Substitutions in a minibinder against a cyclic-phosphate processing Receiver domain-containing protein

Target, cyclic-phosphate processing Receiver domain-containing protein: MELTKRLLFLDEIRYPIEAHHYTKQDIFLRKDWHIVRNYEQFVSRILEKGLPEMISFDHDLADEHYLNPDSQEFVEKTGYDCAKWLVEYCMDNYLDLPKFYCHSMNPVGKENIESLLKNFKNY

Starting binder: MEEYLEALKKAAKKLAKLQAEIKDRYAYAILSYAIKGLRMVIAIKSKNAVGTGNMKYNDGLDFLKRWARKNPGDKDIKDLIKKLEQ

The predicted pose of the binder on its target:
Amino acid sequence: MELTKRLLFLDEIRYPIEAHHYTKQDIFLRKDWHIVRNYEQFVSRILEKGLPEMISFDHDLADEHYLNPDSQEFVEKTGYDCAKWLVEYCMDNYLDLPKFYCHSMNPVGKENIESLLKNFKNY
Amino acid sequence: MEEYLEALKKAAKKLAKLQAEIKDRYAYAILSYAIKGLRMVIAIKSKNAVGTGNMKYNDGLDFLKRWARKNPGDKDIKDLIKKLEQ
């Protein structure tokens, strides 16, 4: 357990040090960030290792999308979808949300993620 | 238009009354999110506010359904979900 990365960084391409440069948050200088690049990795990490101490979200996760050829569905998962899944996971298991931050440079996505998570913030 | 807005205002007031009696922090937060969505739709001052309000309302409804399944004895929430789905 002592070797478990305690912090989770959700970003398609960036590293915590890059987020430090534009957010100025010293938390991104920590060395115990685990990085996940998409929705599936985000969900799998939490199901396998449990809730981290803190999650930092990006909104824009996919450069590639594909449609379900049979149903014409466009399947796209964003950081908002990850945050929504997290709320559902915690609700289903009666768990508190971990600490969270949104390092997204997409202002609409950032506000939507923050609004959702702050609404469900633990006391 | 007045009738529509009055119906939304009634729904928001009912959610707030139910929220005042909720001790479960997730149920409380679910109602807060749905109320915020309804209030954004009621305001209808910009296209962004209507879009975001609809998203919060729809997500709030999904959360309410999830919560109702985990708390099957809560008839008030089930009745509210039925009214909102009409």
């Amino acid at each position: 357990m002592e070797l478990t990365k305690r912090l989770l960084f959700l970003d398609e391409i960036r590293y915590p040090i890059e987020a430090h440069h534009y957010t100025k948050q010293d938390i991104f200088l920590r060395k115990d960030w685990h990085i996940v690049r998409n929705y599936e990795q985000f969900v799998s990490r939490i199901l396998e290792k449990g809730l981290p101490e803190m999650i930092s979200f990006d909104h824009d996760l996919a450069d590639e999308h594909y449609l379900n050829p049979d149903s014409q569905e466009f399947v796209e998962k964003t950081g908002y979808d990850c945050a929504k899944w997290l709320v559902e996971y915690c609700m289903d298991n009666y768990l508190d949300l971990p600490k969270f931050y949104c390092h997204s440079m997409n202002p609409v996505g950032k506000e939507n993620i923050e609004s959702l998570l702050k609404n469900f913030k633990n006391y | 238009m007045e009738e529509y807005l009055e119906a939304l205002k009634k729904a928001a007031k009912k959610l707030a009354k139910l929220q005042a009696e909720i001790k479960d922090r997730y149920a409380y937060a679910i109602l807060s999110y749905a109320i915020k969505g309804l209030r954004m739709v009621i305001a209808i001052k910009s296209k962004n506010a209507v879009g975001t309000g609809n998203m919060k309302y729809n997500d709030g409804l999904d959360f309410l359904k999830r919560w109702a399944r985990k708390n099957p004895g809560d008839k008030d929430i089930k009745d509210l979900i039925k009214k909102l789905e009409q």

All structures and effects on binding described here were computed by a structure prediction model, not measured in a laboratory.

Variant 1. Changing A to K at position 29, in the binder's second helix, was predicted to weaken binding. In the starting design, A29 lay against target F120, and its backbone formed a hydrogen bond with target N119. The variant could not be placed reliably on the target. With the helix passing this close, there was probably little room for a long, charged side chain. The starting design was kept.

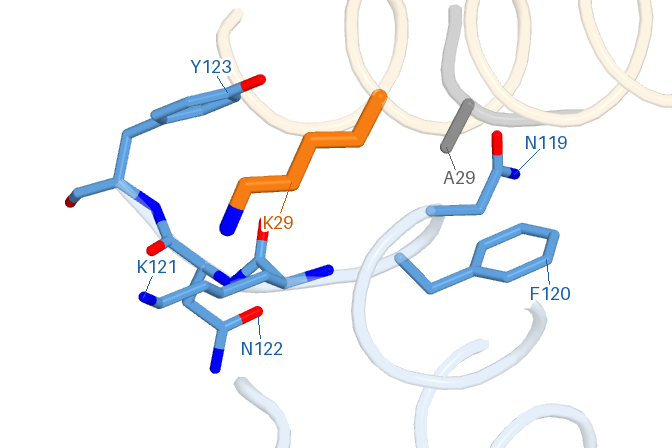
A to K at binder position 29 near target N119 and F120, with the old side chain in gray, the new one in orange and target residues in blue. Here and below, any dashes link polar atoms that lie close in one sampled model; a bond that most other predictions lack is treated as absent in the text.

Variant 2. Three substitutions in the second helix, R to S at position 25, Y to G at position 26 and I to S at position 30, came out far behind in the prediction. R25 had formed a salt bridge with target D96 and a hydrogen bond with target N122. Y26 had rested on target C90 and M91 and hydrogen bonded to the backbone of target L95, while I30 covered target M91 and F120. No dependable complex emerged. Losing both a charge pair and nonpolar surface plausibly explained this, although the individual effects could not be separated.

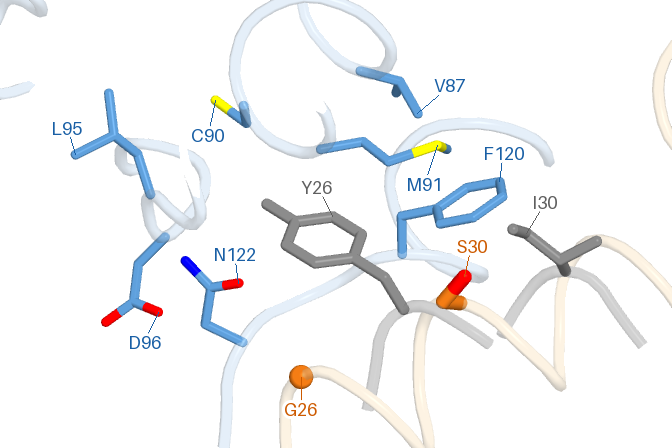
Y to G at binder position 26 and I to S at position 30, with target C90, M91, L95 and F120.

Variant 3. Replacing F with W at position 63, in the third helix, was predicted to weaken binding greatly. F63 had sat among target V87, M91, L116 and F120 and against the side chains of target K84 and E88. With W, the binding arrangement became uncertain. This largely nonpolar pocket suited a phenyl ring and may have been too tight for an indole.

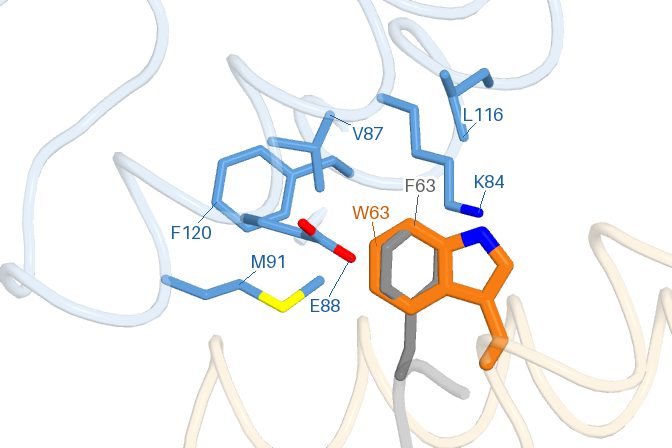
F to W at binder position 63, with target V87, M91, L116 and F120.

Variant 4. The combination of Y to R at position 26, K to R at position 36 and R to K at position 66 fell far behind the starting design in the prediction. Y26 had covered target C90 and M91, K36 had only grazed target S115, and R66 had formed salt bridges with target E88 and D92. The model found no convincing placement. Positions 36 and 66 kept their charge, so the new charge beside a nonpolar patch at position 26 was a plausible cause, but it was not tested alone.

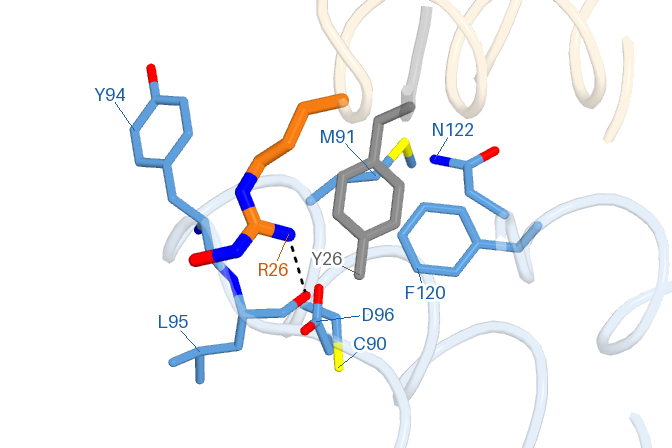
Y to R at binder position 26, with target C90, M91, L95 and F120.

Variant 5. Substituting A to H at position 29, S to Y at position 32 and R to F at position 66 was predicted to weaken binding sharply. A29 had been close against target N119 and F120, and S32 had brushed target N119. The variant's position on the target was unresolved. The larger rings may have crowded the second helix away, and F66 could not replace the salt bridges from R66 to target E88 and D92.

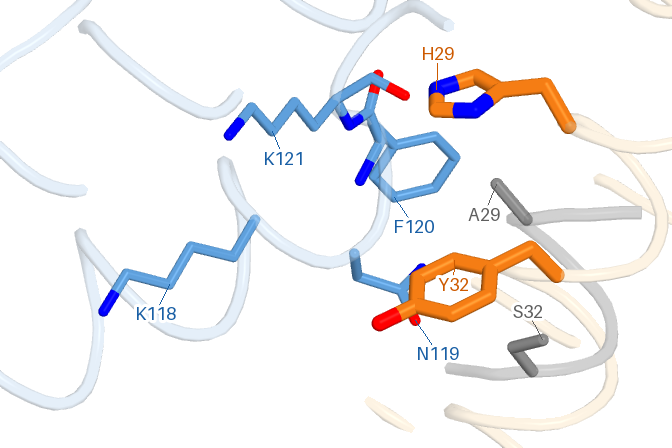
A to H at binder position 29 and S to Y at position 32, with target K118, N119 and F120.

Variant 6. Changing K to E at position 36, in the second helix, was predicted to strengthen binding. Both side chains made only marginal contact with target S115, so the contacts did not explain the gain. Reversing the charge may have improved the electrostatics at the edge of the interface or within the lysine-rich binder. E36 was carried forward, and this variant became the best design so far.

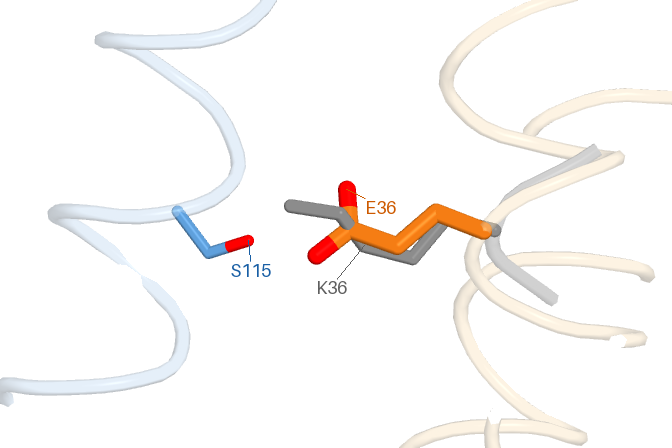
K to E at binder position 36, with target S115.

Variant 7. A to K at position 29, now in the binder carrying E36, came out far behind the best design so far in the prediction. A29 had again rested on target F120 with its backbone bonded to target N119, and K29 again left no reliable complex. Because a backbone hydrogen bond does not require alanine, the likelier problem was the size or charge of the new side chain.

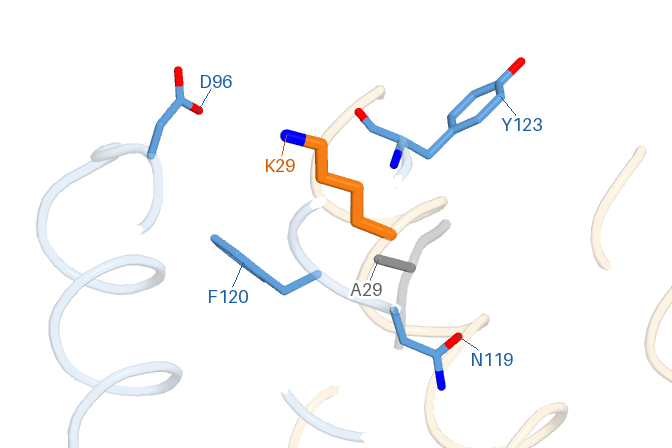
A to K at binder position 29, with target D96, N119, F120 and Y123.

Variant 8. R to L at position 25, I to L at position 30 and Y to P at position 33 together were predicted to weaken binding severely. Y33 had hydrogen bonded to target Y80 and leaned on target L116 and N119. R25 had paired with target D96, and I30 had covered target M91 and F120. No trustworthy placement remained. Proline lacks both the ring hydroxyl and the backbone NH that a helix needs, and L25 cannot form a salt bridge. These losses could have masked any effect of the milder change at position 30.

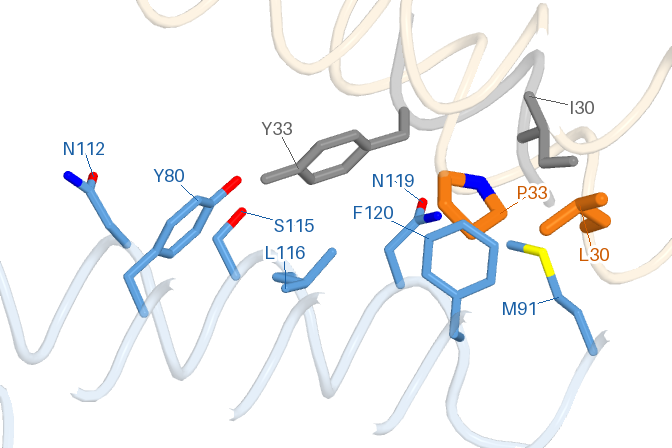
Y to P at binder position 33 and I to L at position 30, with target Y80, M91, L116 and F120.

Variant 9. With F changed to H at position 63, the binder came out far behind in the prediction. F63 had filled the pocket lined by target V87, M91, L116 and F120, whereas the variant had no well-defined binding arrangement. Histidine is smaller and more polar, and its ring nitrogens would be costly to bury without partners. Taken with variant 3, this suggested that an aromatic ring was not enough, and that size and polarity also mattered.

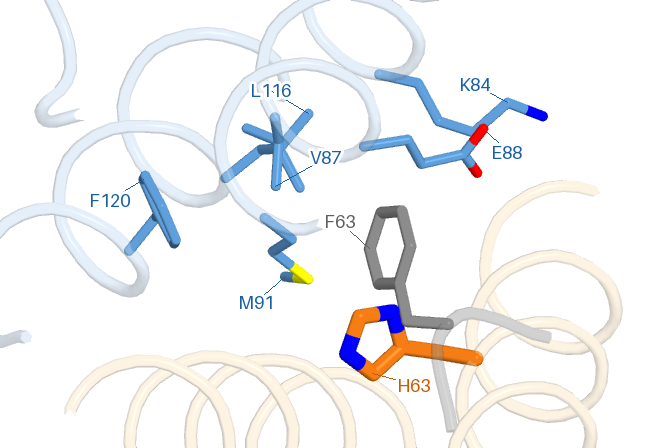
F to H at binder position 63, with target V87, M91, L116 and F120.

Variant 10. E to M at position 36, F to I at position 63 and W to F at position 67 were jointly predicted to weaken binding greatly. E36 had lightly touched target S115, F63 had occupied the nonpolar pocket, and W67, a turn further along the third helix, had lain on target M91 and Y94. The model could not settle on a complex. Branched I63 and smaller F67 may have fitted these surfaces poorly, and the favorable E36 was lost at the same time.

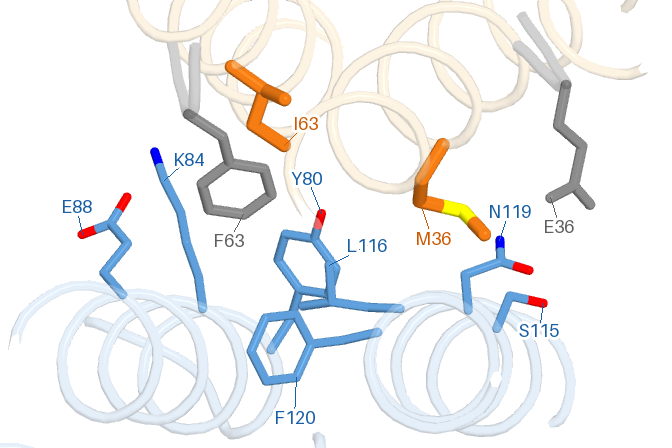
F to I at binder position 63 and E to M at position 36, with target K84, S115, L116 and F120.

Variant 11. Replacing Y with L at position 57, in the third helix, left the binder far behind in the prediction. Y57 had made no persistent contact with the target, yet the variant could not be positioned with confidence. The interface contacts did not explain this. Y57 may have supported the binder's own fold.

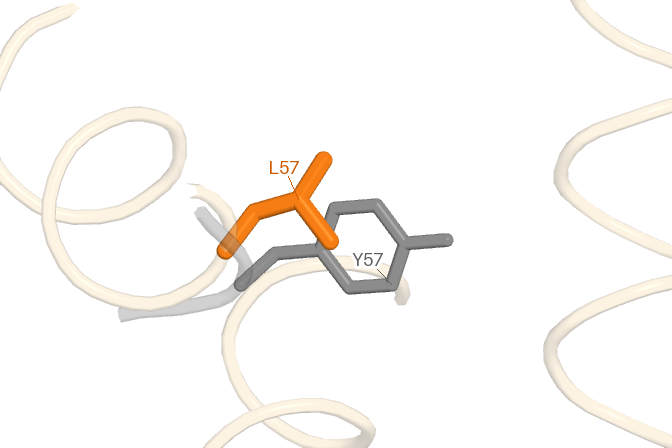
Y to L at binder position 57, with no target residue close enough to be drawn.

Variant 12. Changing D to E at position 59, also in the third helix, was predicted to weaken binding substantially. D59 had hydrogen bonded to target Y80 and lain against target K84, forming a salt bridge with it. E59 preserved the charge but gave no reliable complex. The extra methylene probably moved the carboxylate out of the position from which it could engage both partners.

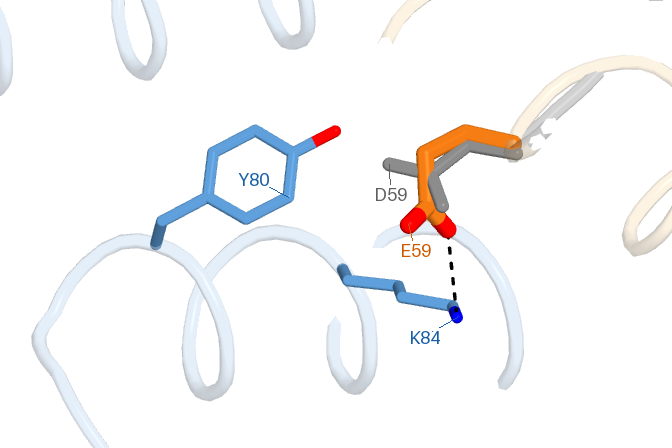
D to E at binder position 59, with target Y80 and K84.

Variant 13. Y to W at position 26 came out far ahead in the prediction. In the best design so far, Y26 had rested on target M91 and Y94 and hydrogen bonded to the backbone of target L95. W26 gave up the Y94 contact and the hydrogen bond and instead covered target C90, M91 and F120. Broader burial of this nonpolar patch appeared to outweigh the lost bond, consistent with the poor predictions for variants carrying G or R here. W26 joined E36 in the new best design so far.

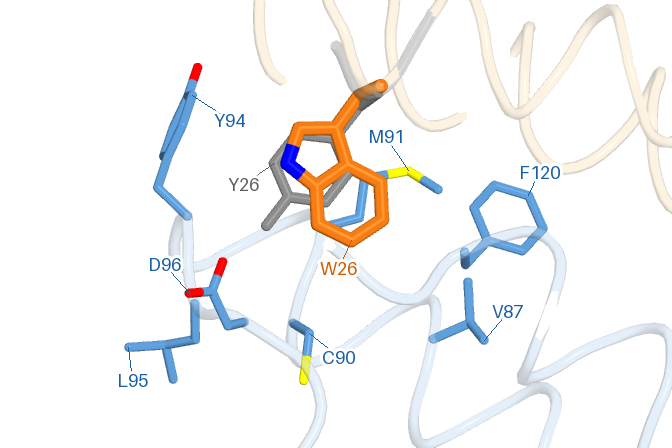
Y to W at binder position 26, with target C90, M91, Y94, L95 and F120.

Variant 14. Substituting M to F at position 55, in the third helix, was predicted to weaken binding. F55 touched target Y80 and N112 just as M55 had, and binder R66 gained a contact with target M91. These contacts did not account for the decline, although a rigid ring may have fitted less easily than flexible methionine. M55 was kept.

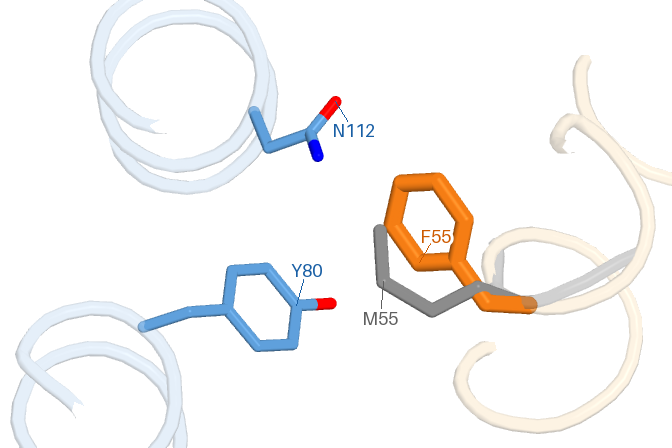
M to F at binder position 55, with target Y80 and N112.

Variant 15. The set of R to M at position 25, D to W at position 59 and R to N at position 66 came out far behind in the prediction. The original residues had formed salt bridges with target D96, K84, and E88 and D92, respectively. All the replacements were neutral, and no credible complex was obtained. Loss of charge pairing was a likely cause, perhaps compounded by the bulk of W59 beside target Y80.

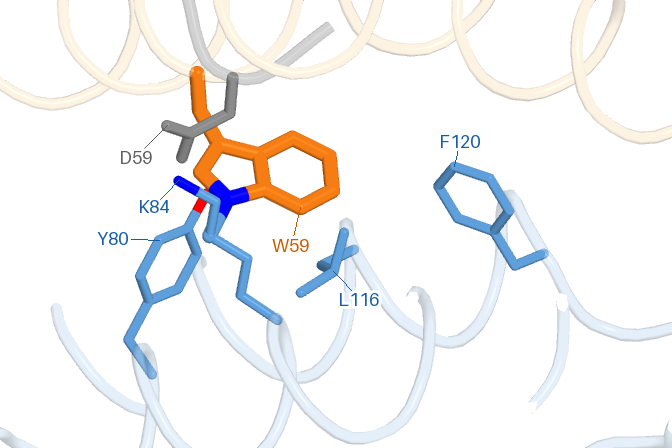
D to W at binder position 59, with target Y80, K84, L116 and F120.

Variant 16. Y to S at position 4, A to M at position 34 and G to E at position 51 were together predicted to strengthen binding. These positions lay in a loop, the second helix and the third helix, respectively, and none contacted the target consistently before or after. Elsewhere, binder K70 gained a hydrogen bond to the backbone of target D92 and a contact with target Y94, while binder I30 lost contact with target M91, and binder M55 with target N112. The benefit was presumably indirect, perhaps through a steadier helix once glycine was replaced, but no single substitution could be credited. All three were carried into the new best design so far.

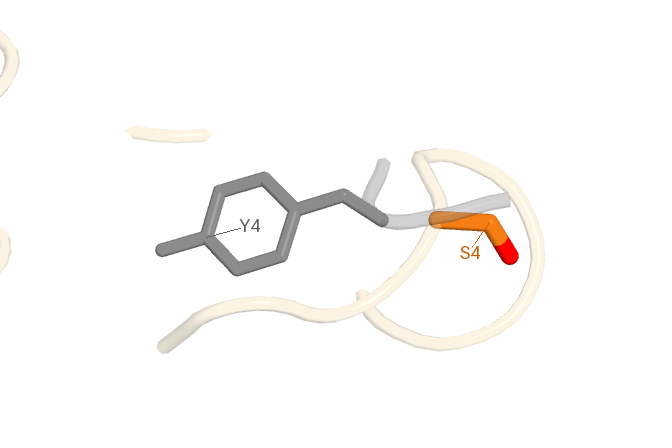
Y to S at binder position 4, with no target residue close enough to be drawn.

Variant 17. F to M at position 63, W to D at position 67 and K to P at position 70 put the binder behind in the prediction. M63 still touched target K84, V87, E88 and F120 but no longer reached target M91 or L116. D67 lost the contacts of W67 with target M91 and Y94. P70 merely grazed target D92, whereas K70 had hydrogen bonded with both target D92 and Y94. Binder M55 regained contact with target N112. The complex persisted, perhaps helped by W26 and the flexibility of M63, but the third helix's reduced coverage of the target probably explained the decline.

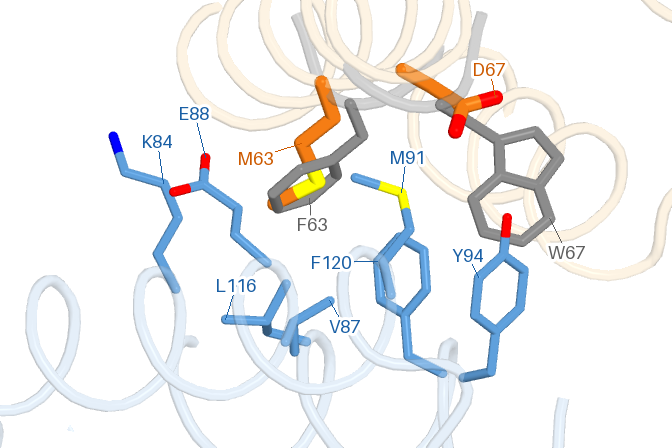
F to M at binder position 63 and W to D at position 67, with target V87, M91, Y94, L116 and F120.

Variant 18. Changing M to V at position 55 left predicted binding about the same. M55 had rested on target Y80, which the shorter V55 only brushed. That contact therefore seemed to contribute little, although variant 14 indicated that the position did not accept every nonpolar residue equally. M55 was retained.

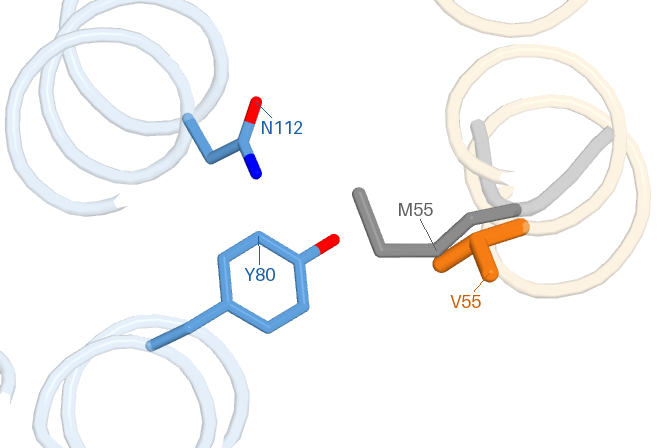
M to V at binder position 55, with target Y80 and N112.

The best design overall was variant 16, which came out far ahead of the starting design in the prediction and had a confidently modelled interface. It carried Y to S at position 4, Y to W at position 26, A to M at position 34, K to E at position 36 and G to E at position 51.

Final binder: MEESLEALKKAAKKLAKLQAEIKDRWAYAILSYMIEGLRMVIAIKSKNAVETGNMKYNDGLDFLKRWARKNPGDKDIKDLIKKLEQ

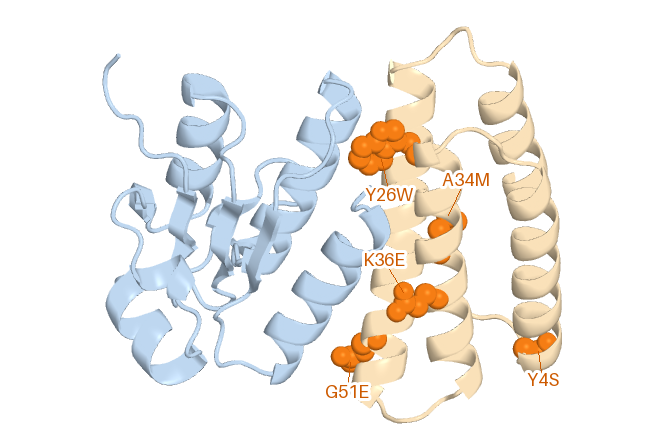
The whole final complex, with the target in pale blue, the binder in pale orange and the side chains that differ from the start as orange spheres.

The predictions favored a binder whose second and third helices covered the target's nonpolar surface around V87, C90, M91, L116 and F120. Binder position 26 did best with the broad ring of W, and position 63 with F, for which neither W nor H could stand in. Small A at binder position 29 allowed close approach to target N119 and F120. Binder I30, Y33 and W67 completed this surface, with Y33 also hydrogen bonding to target Y80, although these three were changed only in combinations.

Around that core, the predictions favored short, acidic D at binder position 59 for target Y80 and K84, and E over K at binder position 36, which hydrogen bonded to target S115 in the final model, as did binder K56. Binder R25 faced target D96, R66 faced target E88 and D92, and K70 and N71 bonded to the target loop at Y94; these roles were seen in the models but never tested singly. The predictions argued against bulky or charged residues at binder position 29, lengthening D59, F at position 55 and replacing Y57 with L, despite its lack of steady target contact. Combinations that removed the salt bridges or put proline into the contacting helices were also disfavored.